The target was a DUF3010 domain-containing protein from Gammaproteobacteria, and the sequence used may represent a single domain of it. Its binding site comprised a short β-strand, the loop leading into it, and neighboring loop and helical segments. The binder was a 66-residue minibinder. All structures were computed and every binding outcome was inferred from them, with nothing measured experimentally.

Target sequence: MKILGIELNAKEAVLCLMASESGLFNVMECRTRGIELRDAETAEGVRGFQFQMIKLIDDYAIDKVVIKQRHAKGKFAGSTNSFKMEAAIQLIDTVSVEVIPATEIKETLKKNPLDYNMKDLELRKFQEDAFYTAYTFALRDL

Starting binder: VVRRGPYTLVVEVRYSPRSGFYLIRIWVYEGGAYSPDDALVRRSVYIAVNEEILLALVRREVEELQ

Backbone model:
């Protein structure tokens, strides 16, 4: 199963590609570390973002997309652009898309801590939450 | 280090005692001796949840070098 972990911020969807098979997780190379929402104010801009996501999903034969949950309100709420990206991804009908609760990610990391950093996984530091989102999903079925 | 035909396999394993998981980094080089960038054919990163899966992975990687 190929899992695409996603963290959304105000600028882009940050990605981590992982293949999972019965307790073996391959942290895979991906041609991009993020897909940017360049113009959130037009339908064409949002469609362009969605098209790039669909193309990535098809090119890597991704089976599952998992998005890190963000708060809708308050001081630490996700940006409006991030929720536009979330909606665009959720509308993709060729793949299973799920928003992973932030509490589940925390619980998974508490139960299954990692003793290595993103560099050891050949990931950039900013991909950490995308990785942990995919990691959380991959561990659900163990 | 494993040699298989024209290939050299390098496996690095790190154990995480807090989770019981293994981090496995694998490099495959072409030729009789490995070198940094010019001979590198493949580089892979894995997490295995137990030793059995770790050993199965290493066996699979050796077999795929043919």
């Amino acid at each position: 199963m190929k899992i695409l972990g996603i963290e959304l911020n105000a600028k882009e969807a940050v990605l981590c590609l992982m293949a999972s098979e019965s307790g073996l997780f391959n942290v895979m190379e991906c041609r991009t570390r993020g897909i940017e929402l360049r113009d959130a104010e037009t339908a064409e801009g949002v469609r362009g973002f969605q098209f790039q996501m669909i193309k990535l999903i098809d090119d890597y034969a991704i089976d599952k997309v998992v998005i890190k949950q963000r708060h809708a309100k308050g001081k630490f709420a996700g940006s409006t652009n991030s929720f536009k990206m979330e909606a665009a991804i959720q509308l993709i009908d060729t793949v299973s898309v799920e928003v992973i609760p932030a509490t589940e990610i925390k619980e998974t990391l508490k139960k299954n801590p990692l003793d290595y950093n993103m560099k050891d996984l050949e990931l950039r530091k900013f991909q950490e939450d995308a990785f942990y989102t995919a990691y959380t999903f991959a561990l659900r079925d163990l | 280090v494993v040699r298989r035909g024209p290939y050299t396999l390098v496996v690095e394993v790190r154990y995480s005692p807090r989770s019981g998981f293994y981090l496995i980094r694998i490099w495959v080089y072409e030729g009789g001796a490995y070198s940094p960038d010019d001979a590198l054919v493949r580089r892979s990163v894995y997490i295995a949840v137990n030793e059995e899966i770790l050993l199965a992975l290493v066996r699979r990687e050796v077999e795929e070098l043919q």

In the starting model, the binder's fourth strand paired with the target strand L24–V27, and its helix lay against target G23 and L24. Its second and third strands and the loop between them faced the target segment N112–E122, which includes the acidic D115, D120 and E122. Target F131, Y135 and L139 contributed further nonpolar surface. Substitutions below always refer to the binder, and each round was built on and compared with the best design so far.

Round 1, S16→A + F21→L + R25→V, came out behind in the prediction. Alanine gave up the serine's hydrogen bond to target D115 and lay against Y116 instead. Of the phenylalanine's partners on the target, N112, Y135 and L139, leucine kept only Y135. Valine lost the arginine's salt bridge to target E122 and found no stable replacement. Any of these losses could have contributed.

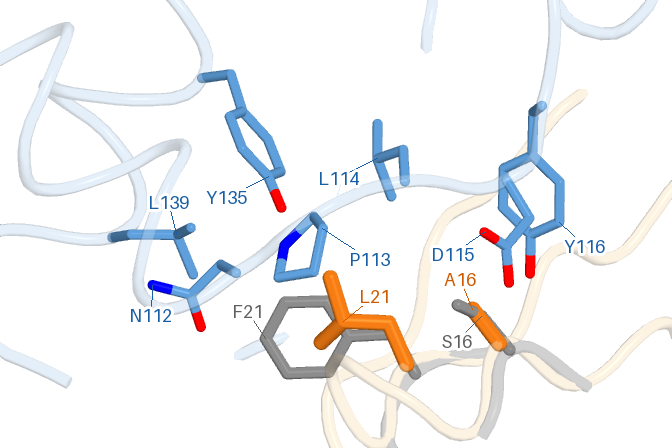
F21→L and S16→A near target N112, D115, Y116, Y135 and L139, with old side chains in gray, new ones in orange and target residues in blue. Only one of the repeated predictions is pictured each time, with dashes for its possible hydrogen bonds; a bond that most other predictions lack is treated as absent in the text.

In round 2, S16→N + F21→T left predicted affinity about the same. Asparagine stayed against target D115 but moved its hydrogen bond to the backbone of P113, while threonine made no lasting contact. The aromatic packing at binder position 21 therefore seemed dispensable, making it a less likely cause of the previous result.

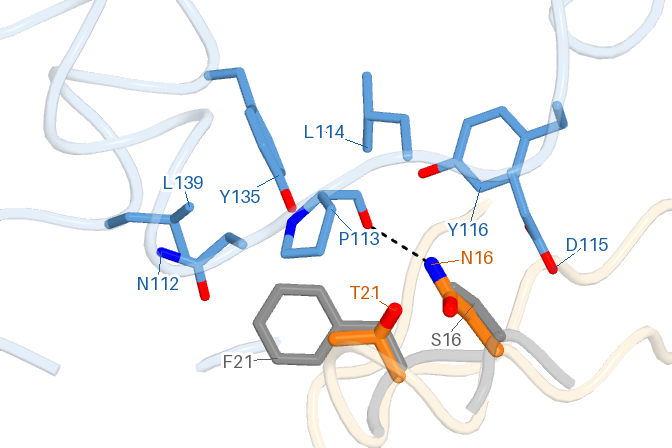
S16→N and F21→T with target N112, P113, D115, Y135 and L139.

R14→Y + P17→Q + R25→H, in round 3, also made little difference to the prediction. Tyrosine exchanged a salt bridge with target D120 for a hydrogen bond from its own backbone to Y116. Position 17 only grazed target D115 before and after. Histidine lost the salt bridge to target E122 but rested on D120 and hydrogen-bonded to its backbone, which may have compensated.

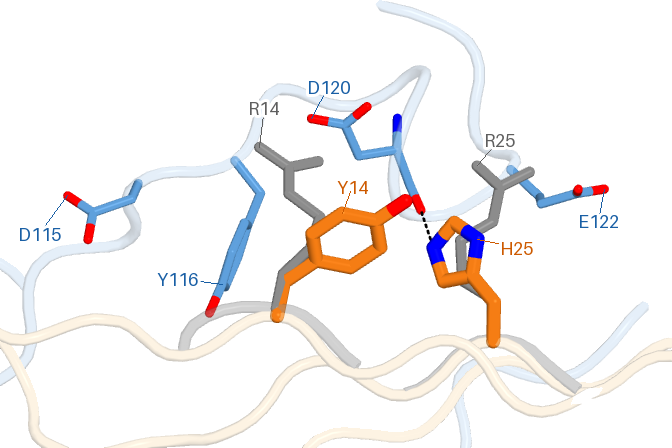
R25→H and R14→Y beside target Y116, D120 and E122.

Round 4 introduced V2→I + Y46→F + L57→T and gave a better predicted binder. Position 2, in the first strand, stayed clear of the target. Phenylalanine in the fourth strand lay on target L24 and N26 as tyrosine had, and threonine in the helix still met L24. Binder R60 lost its salt bridge to target E21. These contacts did not explain the gain. All three substitutions were carried forward in what became the best design so far.

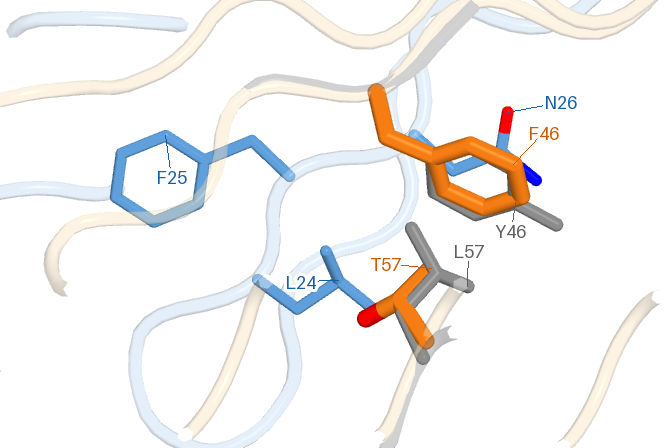
Y46→F and L57→T against target L24, F25 and N26.

With I47→P + V49→A + I53→T in round 5, the modelled interaction became far weaker, and no reliable complex was obtained. Binder I47 and V49 had formed backbone hydrogen bonds with target F25 and G23, respectively, and both had packed against F25, while I53 had covered G23 and L24. Proline lacks an amide hydrogen and fits poorly in a β-strand, so disrupted pairing was a plausible cause, although the smaller alanine and threonine may have added to it.

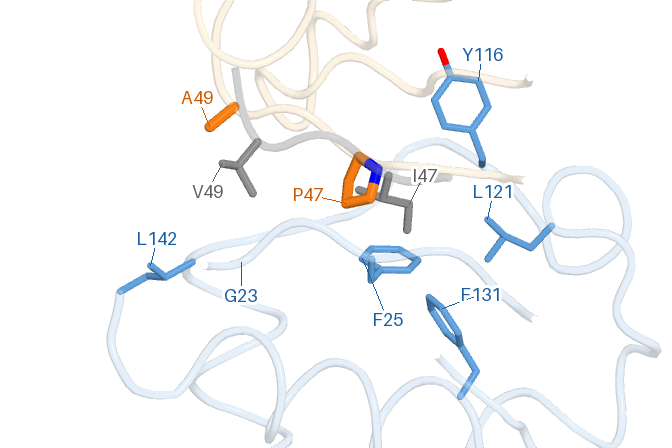
I47→P and V49→A with target G23, F25, F131 and L142.

Round 6, F21→Q + V45→S + I47→D, was predicted to impair binding severely. Glutamine replaced the ring's packing with a hydrogen bond to target Y135. Serine lost the valine's backbone pairing with target V27 and its packing on V27 and E122, retaining L121 and bonding to the D120 backbone. Aspartate stayed paired with target F25 and gained a hydrogen bond to Y116, but lost F131. The new polar bonds probably could not repay the cost of putting a hydroxyl and a charge among nonpolar side chains.

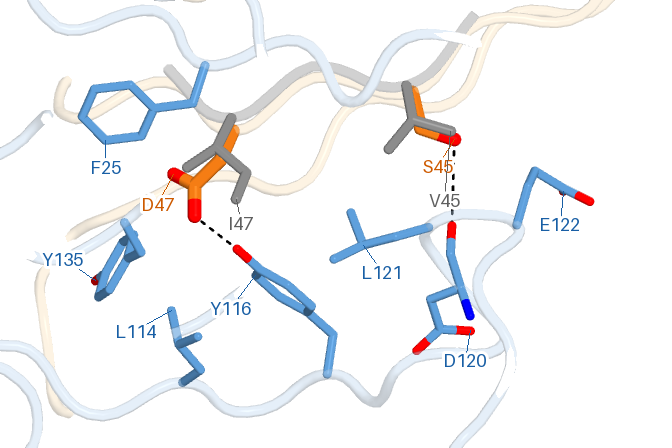
I47→D and V45→S among target F25, Y116, D120, L121 and E122.

Predicted affinity was also much lower in round 7, with P17→G + R43→T + V45→D. Glycine, like proline, scarcely reached target D115. Threonine lost the arginine's salt bridge to target E122, and aspartate gave up the valine's strand pairing and packing while bringing a negative charge close to that glutamate. Binder R25 also lost its bridge to E122, and I47 its contact with target F131. Repulsion in place of attraction was a likely contributor.

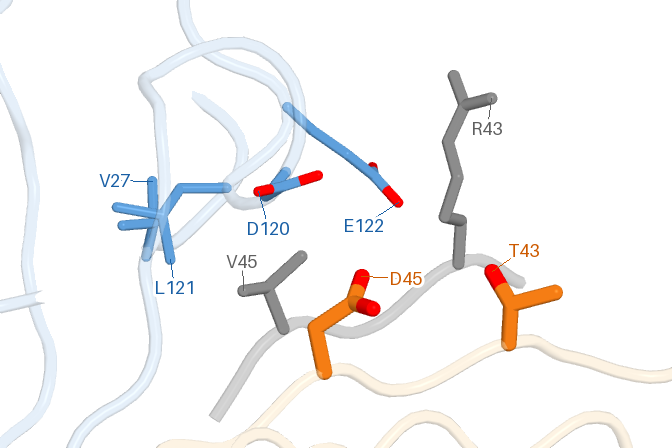
V45→D and R43→T near target V27, L121 and E122.

Round 8 combined S19→W + W27→K + A48→N and fell far behind in the prediction. In the binder loop, tryptophan lay on target P113 and D115, whereas serine had met N112. Positions 27 and 48, previously peripheral, gained a salt bridge to target E122 and a hydrogen bond to the G23 backbone, respectively. Binder R25 and R43 also gained contacts, but R18 lost target P113 and D115, and F21 lost N112. The bulky indole may have displaced the loop, though its effect was not isolated.

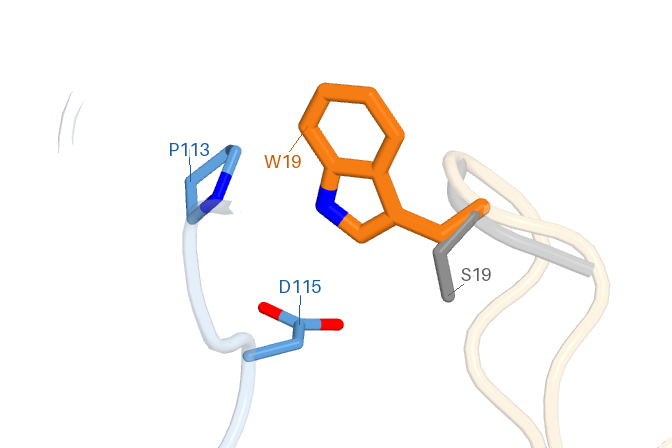
S19→W at target P113 and D115, with the old binder laid onto the new pose.

In round 9, V45→Y + V49→G produced a much poorer predicted binder. Both positions kept their backbone hydrogen bonds. Tyrosine, however, stopped packing on target V27 while adding a hydrogen bond to E122, and glycine lost the valine's packing on target G23, F25 and L142. Binder R25 lost its bonds to target D120 and E122. Backbone pairing apparently needed the support of well-fitted side chains.

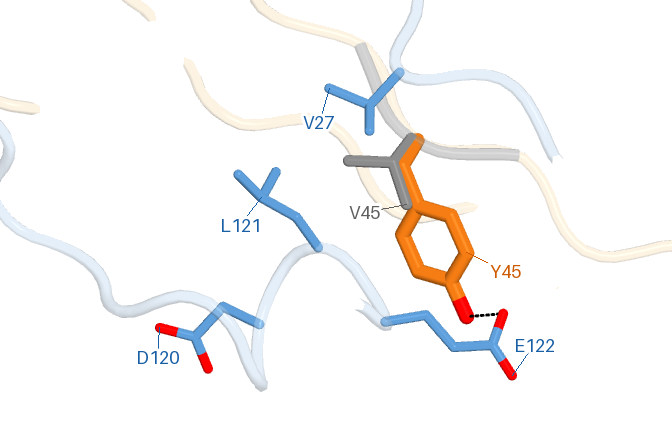
V45→Y with target V27, D120, L121 and E122.

The modelled interaction was essentially unchanged by R14→N + I53→Q in round 10. Asparagine, like tyrosine earlier, traded the salt bridge with target D120 for a bond from its backbone to Y116, again suggesting that this bridge was expendable. Glutamine replaced packing on target G23 and L24 with a hydrogen bond to the S22 backbone.

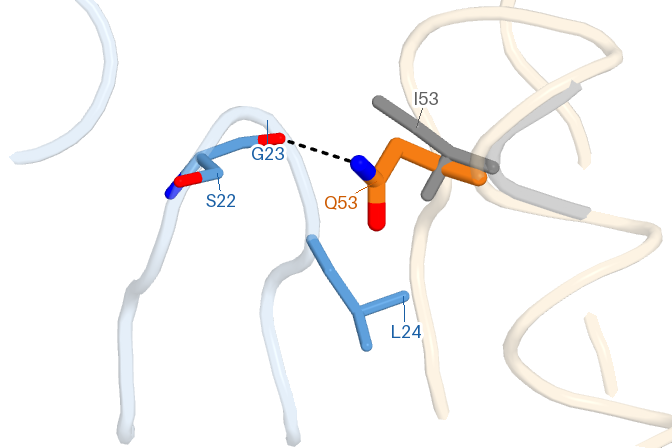
I53→Q beside target S22, G23 and L24.

Round 11, L23→A + R25→L + I53→V, lowered predicted affinity. Alanine in the third strand still touched target Y116 and bonded to it through its backbone, and valine kept target L24 but lost G23. Binder R25 had engaged both D120 and E122 on the target, whereas leucine only brushed D120. Together with the valine and histidine variants, this suggested that position 25 was better served by a polar side chain.

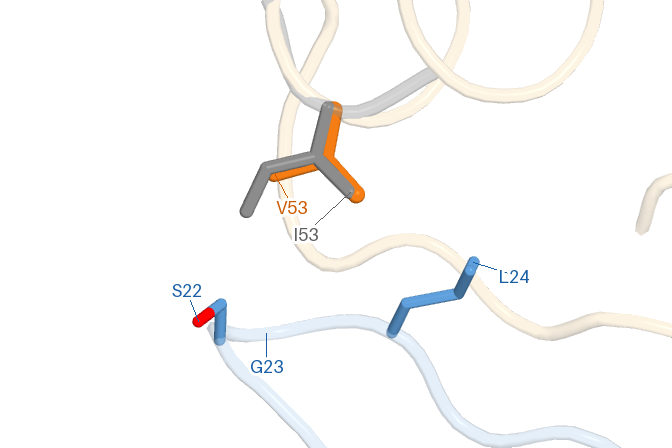
I53→V next to target S22, G23 and L24.

L23→I + R43→Y + I47→P, in round 12, came out far behind in the prediction and yielded no dependable binding pose. The original residues had contacted target Y116, E122, and F25 with F131, respectively. Proline at position 47 was shared with round 5, consistent with damaged strand pairing, although removing the charge at position 43 could also have mattered.

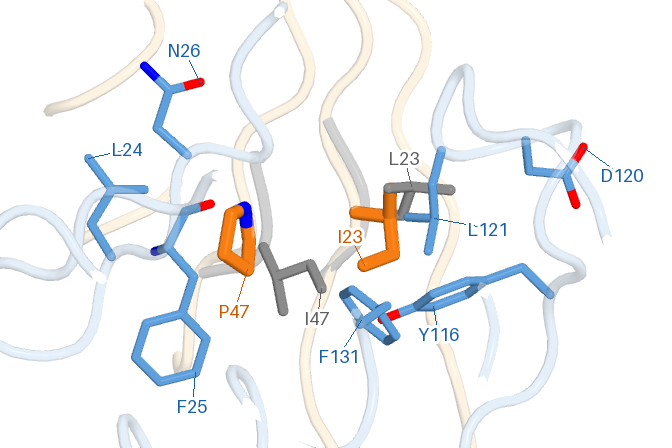
I47→P and L23→I near target F25, Y116 and F131, with the variant laid onto the earlier design's pose.

In round 13, L23→F + F46→M was predicted to impair binding. Phenylalanine extended the leucine's contact with target Y116 to D120 and L121, and added a bond from its backbone to Y116. Methionine reached target F25 as well as L24 and N26. Meanwhile, binder R25 lost its packing and backbone hydrogen bond at target D120, and I47 lost F131. The new contacts may have come at the expense of better-placed ones nearby.

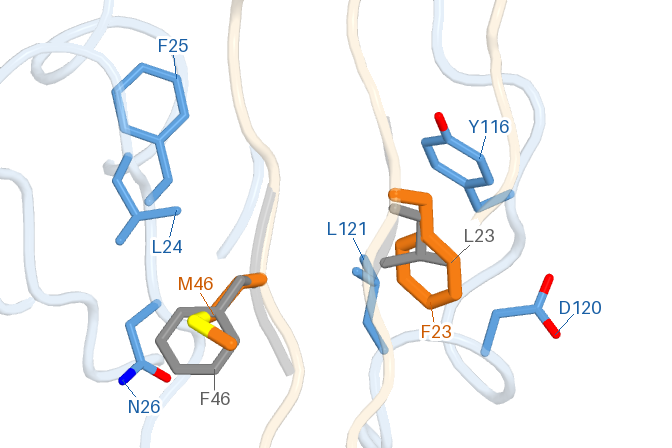
L23→F and F46→M with target L24, F25, N26, Y116, D120 and L121.

Round 14, L23→R + R25→Y + R43→Q, greatly weakened the modelled interaction. The new arginine stayed on target Y116 and formed a salt bridge with D120, while binder R14 lost its own. Tyrosine kept only the hydrogen bond to the D120 backbone, and glutamine reduced a salt bridge with target E122 to a hydrogen bond. Binder V45 also came away from target V27. Leaving E122 without either arginine, as in round 7, may have been costly, and polarity at position 25 was evidently no guarantee.

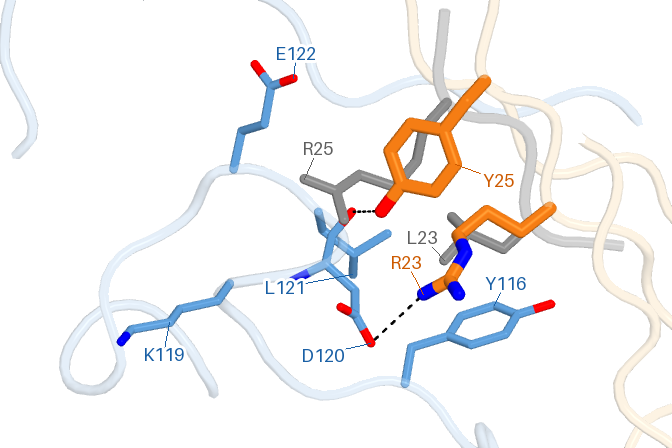
L23→R and R25→Y near target Y116, D120 and E122.

I47→F + T57→K gave a far poorer predicted binder in round 15. Phenylalanine preserved the backbone pairing and the packing on target F25 and F131, and additionally reached V27, L114, Y116 and L121. Lysine stayed on target L24, and binder F46 gained contact with F25. The contacts offered no clear explanation. The ring may have crowded a space suited to isoleucine, but an effect of the lysine could not be excluded.

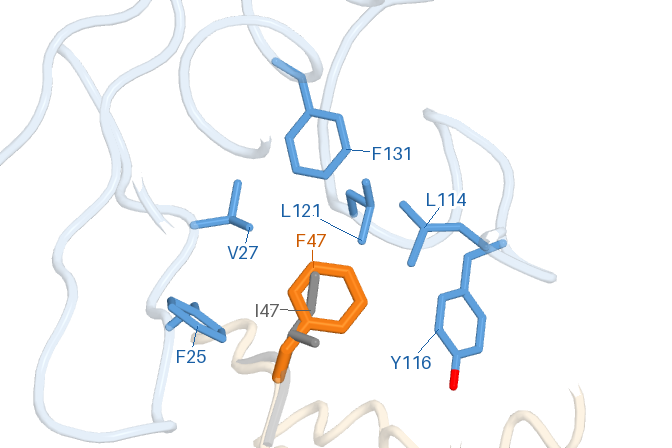
I47→F among target F25, V27, L114, Y116, L121 and F131.

In round 16, F21→K + V49→T was predicted to improve binding. Lysine replaced packing on target N112, Y135 and L139 with a hydrogen bond to N112. Threonine, which shares valine's branched shape, kept the backbone pairing with target G23 and the packing on G23 and F25. It lost L142 but added a further hydrogen bond to the G23 backbone. Either new bond could have helped, and both substitutions were retained.

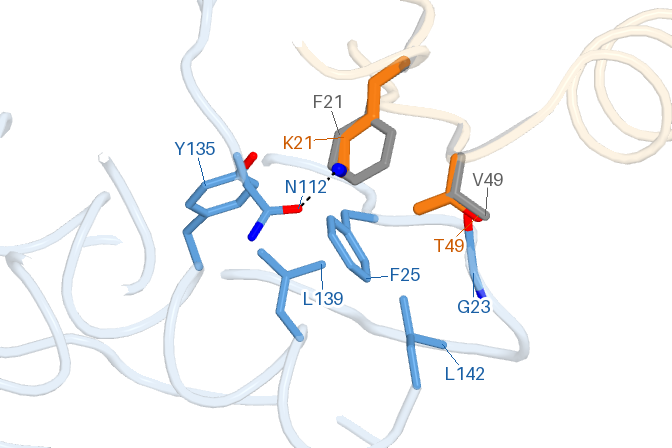
V49→T and F21→K with target G23, F25, N112, Y135, L139 and L142.

The best design overall thus carried V2→I + F21→K + Y46→F + V49→T + L57→T. It came out ahead of the starting binder in the prediction, and its interface was modelled with confidence.

Final binder: VIRRGPYTLVVEVRYSPRSGKYLIRIWVYEGGAYSPDDALVRRSVFIATNEEILLATVRREVEELQ

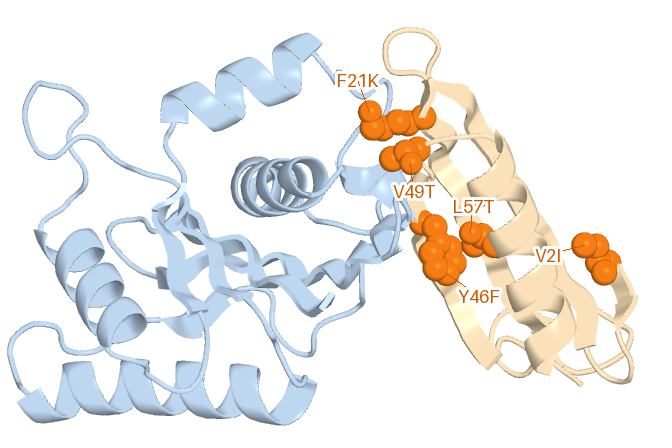
The whole final complex, with the target in pale blue, the binder in pale orange and the side chains that differ from the start as orange spheres.

Because substitutions were always made in groups, the preferences of this target remained inferences. The predictions favored a binder strand paired with target G23, F25 and V27 through positions 49, 47 and 45, each with a compact, β-branched side chain. Valine suited position 45 and isoleucine position 47, while position 49 accommodated valine or a hydrogen-bonding threonine. Every variant with proline, aspartate, an aromatic ring or a smaller side chain at these positions was a much poorer predicted binder.

Beside this strand, the predictions favored arginines at binder positions 25 and 43 facing target D120 and E122, with histidine tolerated at 25. They also favored leucine at 23 against target Y116, phenylalanine at 46 over target L24 and N26, and a small residue at loop position 19. Binder positions 14, 16, 21 and 53 accepted polar alternatives, with lysine at 21 present in the best design. The changes to avoid were those that brought negative charge near target E122, removed its arginine partners, or added bulk that disturbed neighboring contacts.